# Refining a minibinder against mRNA interferase RelE/StbE

The target was the mRNA interferase RelE/StbE from Pseudonocardiaceae.

Target sequence: MIYQVRLAPEAMARLSRLPARVATPVANFIREKLGKYPETIGVPLSGRLKGHLVVKREQYRIIYTVDPVEATVDILEII

Starting binder: MREREREERDYYPLNDPGALYRKILRKLRRHAKNPRIARKYARKFREISRRNPHDEAKLLSDLLSLVRAFLREIERERE

All structures and binding effects were computed, not measured.

## Round 1

In p.Asp10Asn/p.Tyr12Ser, two binder loop residues changed. Asp10 had grazed target Leu7 and Pro9, while Tyr12 had shared a backbone hydrogen bond with target Leu7 and rested against target Met12. The pair was likely a setback. No reliable pose emerged, but serine may have been too small to cover Met12.

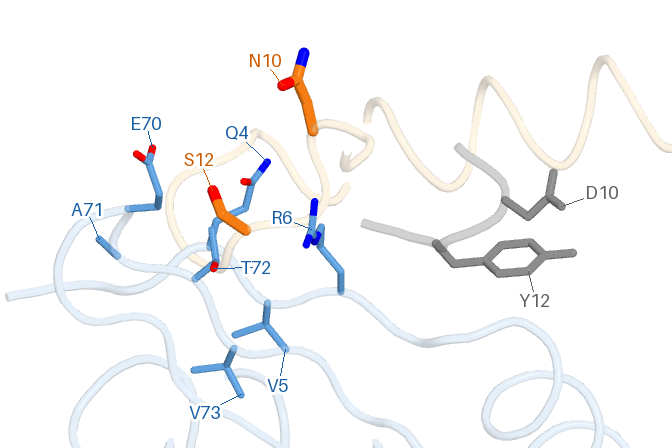
Substitutions p.Asp10Asn/p.Tyr12Ser are overlaid on the earlier pose, with old side chains gray, new ones orange, and target residues, including Val5, Arg6 and Thr72, blue. The close-ups each come from a single predicted structure, whose polar contacts are dashed; the text follows the consensus of the predictions, so the two can differ.

## Round 2

Before p.Leu14Arg/p.Ser61Leu, binder Leu14 paired backbones with target Val5 and nestled against Val5, Leu7 and Ile30; binder Ser61 skimmed target Thr24. Following the substitutions, the complex was predicted to be less stable. Its geometry was uncertain, though putting a charge among hydrophobic side chains was plausibly costly.

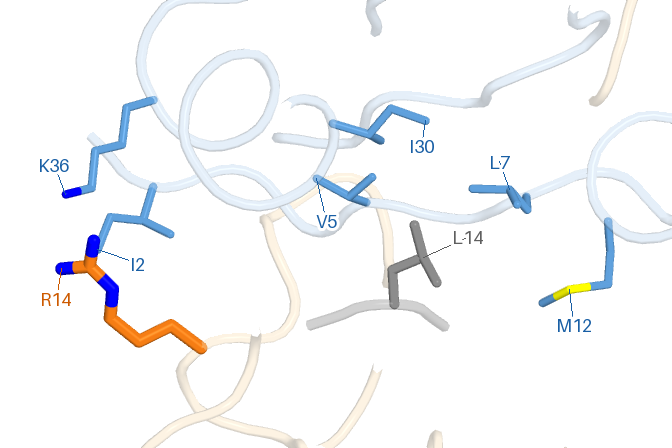
Substitution p.Leu14Arg is overlaid on the earlier pose near target Val5, Leu7 and Ile30.

## Round 3

Substitutions p.Arg2Lys/p.Asp10Tyr/p.Glu75Gln altered the binder's periphery: Arg2 had no lasting contact, Asp10 brushed target Leu7 and Pro9, and Glu75 brushed target Arg17. The variant showed essentially unchanged predicted binding. It could not be placed reliably, but the old side chains may have contributed little.

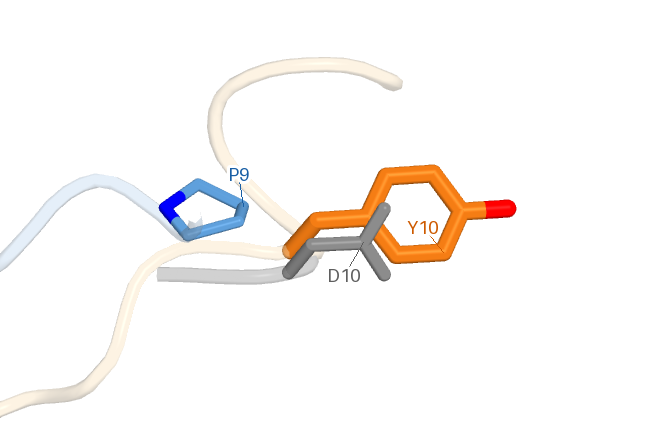
Substitution p.Asp10Tyr appears beside target Pro9.

## Round 4

With p.Glu8Leu/p.Tyr12Phe, the binder gave up a glutamate that bridged to target Arg6 near the like-charged target Asp74, and a tyrosine that lay against target Met12. This was likely a wash. The pose was unresolved; perhaps the ring at position 12 mattered more than its hydroxyl.

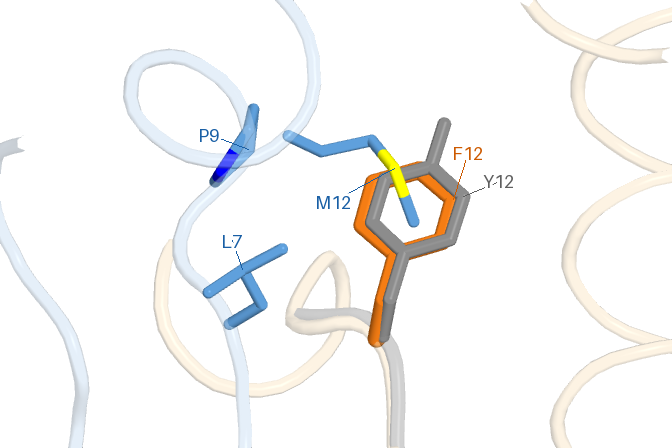
Substitution p.Tyr12Phe appears with target Leu7, Pro9 and Met12.

## Round 5

Next came p.Arg2Tyr/p.Tyr11Asp/p.Asn15Val. Binder Arg2 had no steady partner, Tyr11 covered target Arg6 through Pro9, Asp74 and Leu76, and binder Asn15 hydrogen-bonded to the target backbone at Tyr3 and Val5. Afterward, the modelled complex was less stable. No dependable pose explained why, but aspartate lacks tyrosine's broad face, and valine's side chain cannot hydrogen-bond.

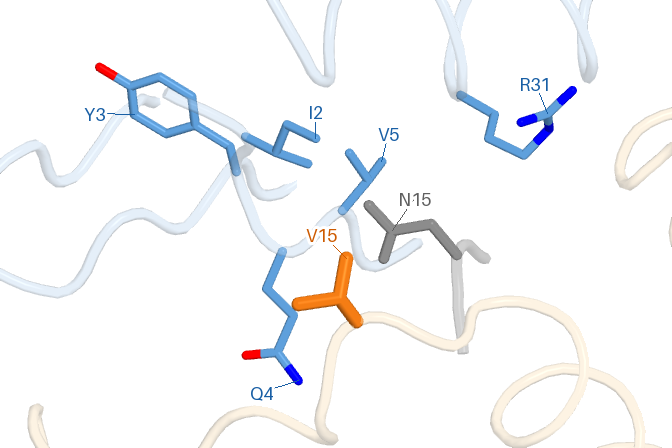
Substitution p.Asn15Val is overlaid on the earlier pose near target Tyr3, Val5 and Arg31.

## Round 6

Substitutions p.Asp10Gly/p.Ser61Leu replaced residues in glancing contact, binder Asp10 with target Leu7 and Pro9, and binder Ser61 with target Thr24. The variant showed about the same predicted binding, leaving the starting design as the running best. The pose shifted and binder Leu61 met target Leu15, Ala23, Thr24 and Ala27, yet the added contact brought no evident benefit.

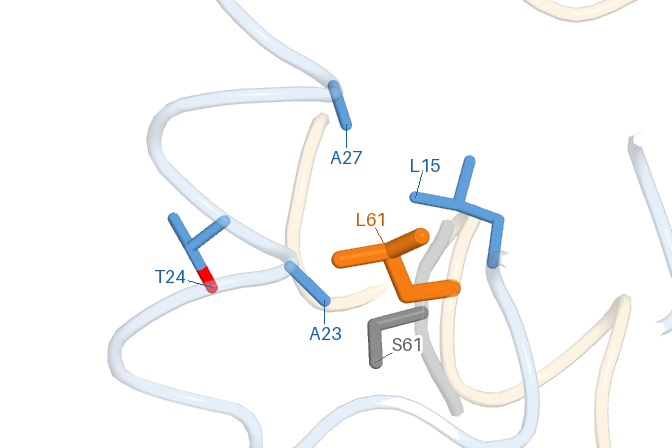
Substitution p.Ser61Leu appears near target Leu15, Ala23, Thr24 and Ala27, with the old binder overlaid on the new pose.

## Round 7

In p.Asp10Gly/p.Tyr12Trp, the binder lost the aspartate bordering target Pro9 and the tyrosine on target Met12. This was likely a large improvement, and it became the running best. Gly10 and Trp12 kept their predecessors' partners, while binder Glu3 gained a salt bridge to target Arg6, and binder Arg6 engaged target Arg6 and Thr72. The larger indole may have covered Met12 better, although neither substitution was tested alone.

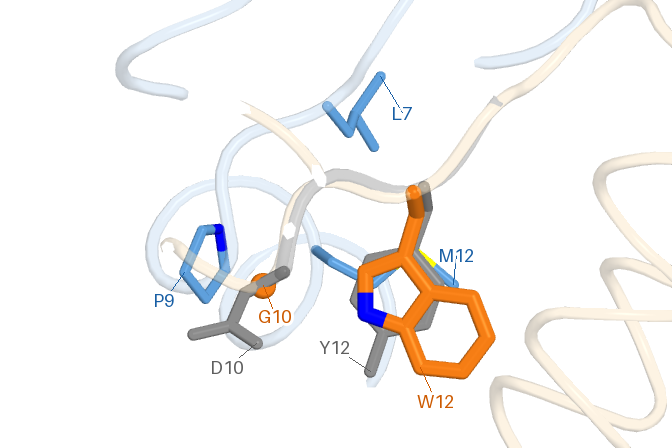
Substitutions p.Asp10Gly/p.Tyr12Trp appear with target Leu7, Pro9 and Met12.

## Round 8

Before p.Arg6Phe/p.Trp12Phe, binder Arg6 hydrogen-bonded to target Thr72 and formed a salt bridge with target Asp74, while binder Trp12 covered target Met12. Following the change, the complex was predicted to be far less stable. No trustworthy pose resulted; lost polar bonds, the smaller ring or both could have been responsible.

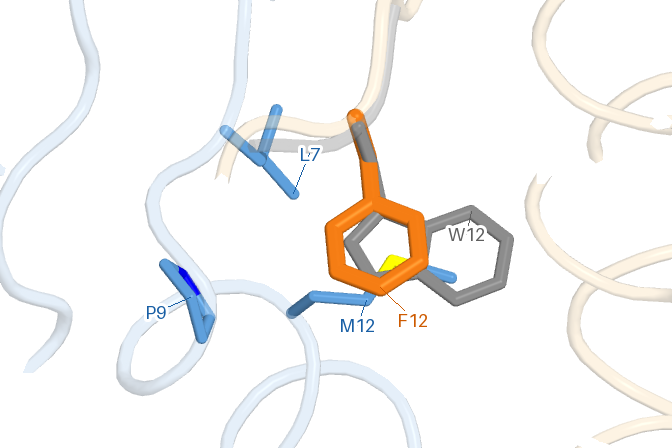
Substitution p.Trp12Phe appears with target Leu7, Pro9 and Met12.

## Round 9

Substitutions p.Arg2Ser/p.Tyr11Met replaced binder Arg2, which grazed target Glu70, and binder Tyr11, which spanned target Arg6 through Pro9, Asp74 and Leu76. The variant showed roughly unchanged predicted binding. Met11 no longer reached target Pro9 or Leu76, and the contacts gained in round 7 disappeared. Flexible, hydrophobic methionine apparently preserved enough packing.

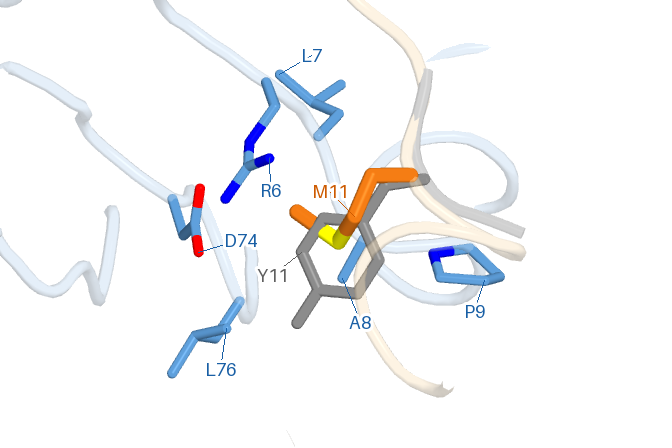
Substitution p.Tyr11Met appears with target Arg6 through Pro9, Asp74 and Leu76.

## Round 10

Before p.Gly10Phe/p.Glu75Asp, binder Gly10 skimmed target Leu7 and Pro9, and binder Glu75 now formed a salt bridge with target Arg17. The pair was likely a major setback. Phe10 made only faint contact, the shorter Asp75 lost the bridge, and the round 7 gains vanished. The broken bridge or a less flexible loop may have been to blame.

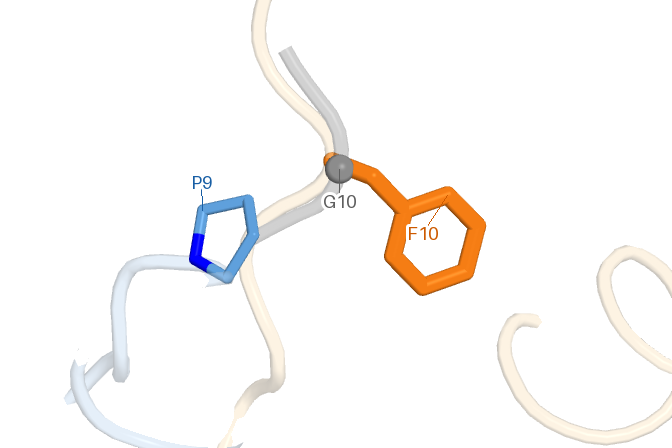
Substitution p.Gly10Phe appears beside target Pro9.

## Round 11

In p.Met1Leu/p.Arg6Asn, the binder gave up a methionine lightly touching target Asp67, Glu70 and Asp74, and the arginine bonded to target Thr72 and Asp74. The resulting complex was computed to be about equally stable. Leu1 had no lasting contact, but binder Asn6 hydrogen-bonded to target Arg6 and binder Glu5 bridged to it, perhaps compensating.

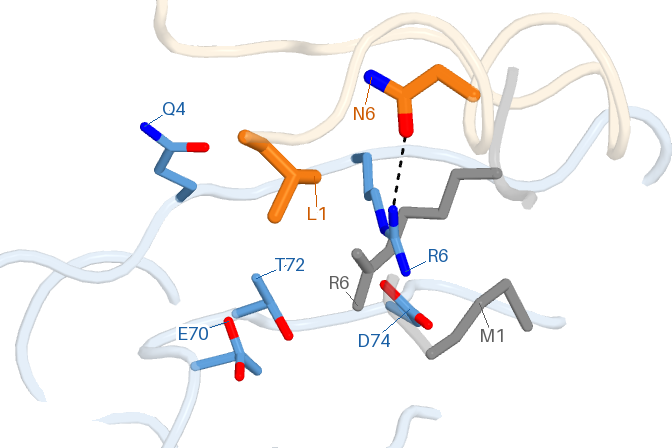
Substitutions p.Met1Leu/p.Arg6Asn appear near target Arg6, Glu70, Thr72 and Asp74.

## Round 12

Substitutions p.Tyr11Met/p.Phe45Ala/p.Leu64Phe replaced binder Tyr11, spread over the patch around target Arg6; binder Phe45, outside the interface; and binder Leu64, on target Met12. The variant showed improved predicted binding and became the running best. Met11 again covered less and Ala45 had no partner, but Phe64, on the fourth helix, reached target Leu15 and Ala27 as well as Met12. Its ring plausibly filled that hydrophobic surface better, though its effect was not isolated.

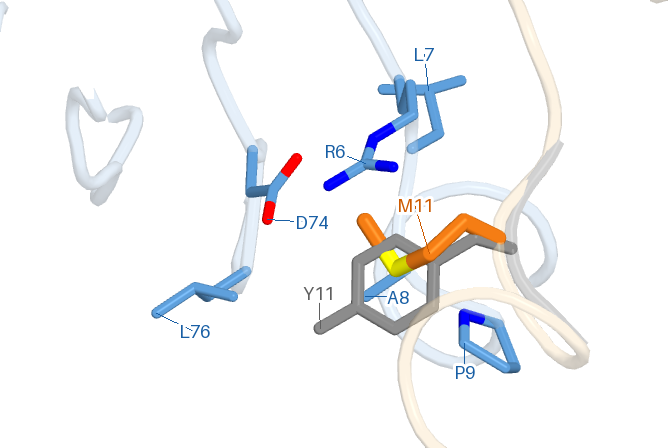
Substitution p.Tyr11Met is shown against target Arg6 through Pro9, Asp74 and Leu76.

## Round 13

Before p.Met11Tyr/p.Ser61Asn, binder Met11 lay against target Arg6, Leu7, Ala8 and Asp74, and binder Ser61 had no steady partner. The pair was likely an improvement and was carried forward. Tyr11 recovered target Pro9 and Leu76, the round 7 contacts returned, and Asn61's longer amide side chain hydrogen-bonded to target Asn28 and Arg31. Either substitution could have helped.

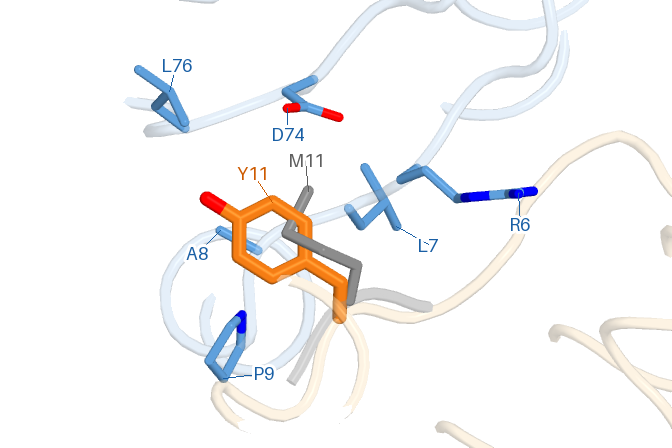
Substitution p.Met11Tyr appears with target Arg6 through Pro9, Asp74 and Leu76.

## Round 14

Substitutions p.Arg2Asp/p.Arg72Gln removed two binder arginines: Arg2 was unengaged, while Arg72 leaned on target Ser16 and hydrogen-bonded to its backbone. Afterward, the modelled complex was about as stable as the running best. Gln72 kept the hydrogen bond, suggesting that a neutral donor could serve.

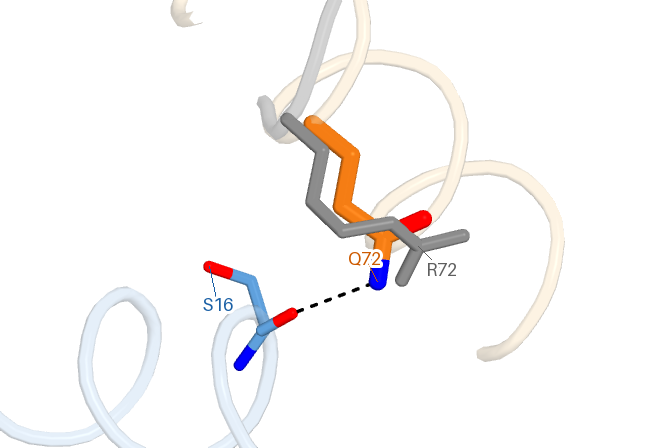
Substitution p.Arg72Gln appears beside target Ser16.

## Round 15

Before p.Leu14Tyr/p.Arg72Leu, binder Leu14 sat among target Val5, Leu7, Ile30 and Arg31, and binder Arg72 held target Ser16. The variant showed greatly reduced predicted binding. Tyr14 added a hydrogen bond to the backbone of target Ala27, but binder Leu72, Leu60 and Asn61 lacked the earlier bonds to target Ser16, Arg31 and Asn28, respectively. The bulkier ring may have disturbed its neighbors, while leucine offered no side-chain donor.

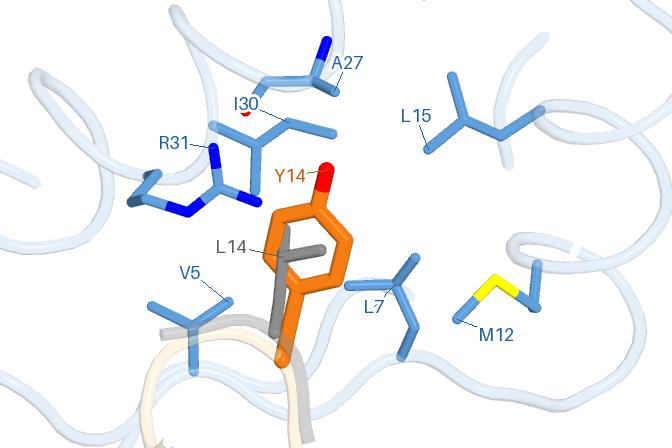
Substitution p.Leu14Tyr appears near target Val5, Leu7, Ala27, Ile30 and Arg31.

## Round 16

In p.Leu14Met/p.Arg72Phe, the binder again lost the leucine against target Ile30 and the arginine bonded to target Ser16. This was likely a severe setback. Met14 traded target Ile30 for Ala27, Phe72 found no lasting partner, and the same Leu60 and Asn61 bonds broke. Leucine's branched shape, a donor at position 72, or both probably mattered.

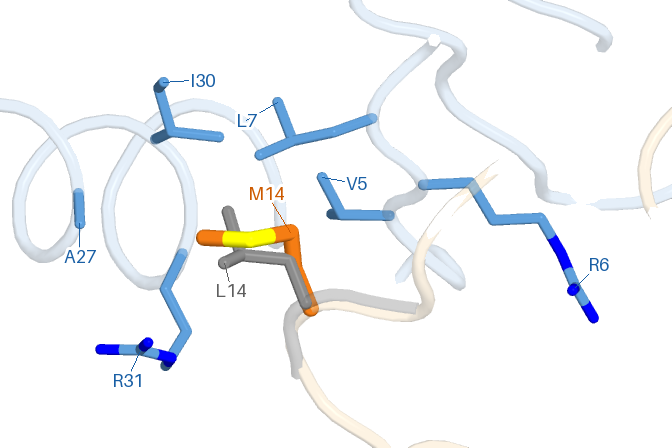
Substitution p.Leu14Met appears near target Val5, Leu7, Ala27, Ile30 and Arg31.

## Round 17

Substitutions p.Arg2Thr/p.Ala32Arg changed two binder loop residues with no persistent target contact. Following them, the complex was predicted to be more stable, and both were kept. Neither new residue engaged the target, so the contacts did not explain the gain.

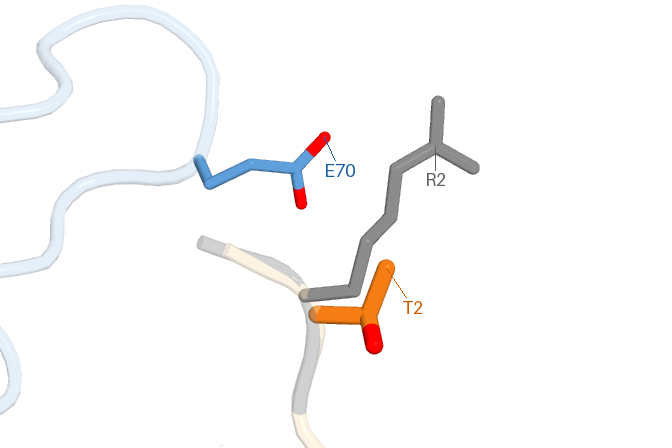
Substitution p.Arg2Thr appears with target Glu70.

## What the predictions favored

The round 17 design was the overall best: MTEREREERGYWPLNDPGALYRKILRKLRRHRKNPRIARKYARKAREISRRNPHDEAKLLNDLFSLVRAFLREIERERE

It carried p.Arg2Thr/p.Asp10Gly/p.Tyr12Trp/p.Ala32Arg/p.Phe45Ala/p.Ser61Asn/p.Leu64Phe and was predicted to bind far better than the start, through a confidently modelled interface.

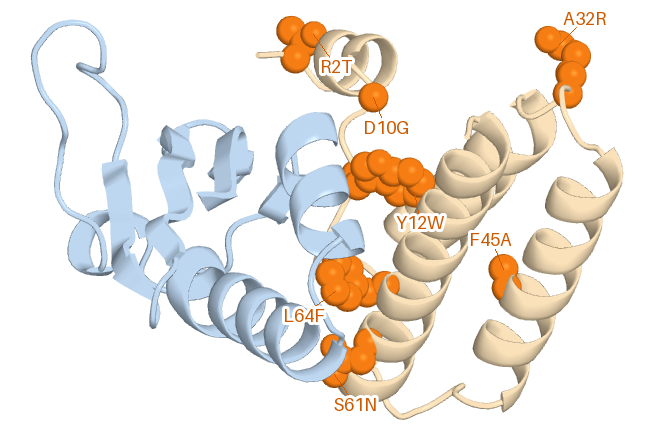
The final complex shows the target in pale blue, the binder in pale orange, and side chains differing from the start as orange spheres.

The predictions favored a binder loop pairing its backbone with the target strand at Val5 and Leu7. That loop did best with glycine at 10, tyrosine at 11 (methionine was tolerated), tryptophan at 12 over target Met12, leucine at 14 against target Ile30, and a hydrogen-bonding asparagine at 15.

On the binder's fourth helix, they favored an aromatic ring at 64 for target Met12, Leu15 and Ala27, an amide at 61 for target Asn28 and Arg31, and donors at 68 and 72 for the target backbone around Ser16. Polar residues on the first helix suited the charged patch around target Arg6.

The choices to avoid, all tested only alongside other substitutions, were a smaller side chain at binder position 12, any tried replacement of Leu14, aspartate at 11 or 75, phenylalanine at 10, and hydrophobic residues in place of donors at 6, 15 and 72.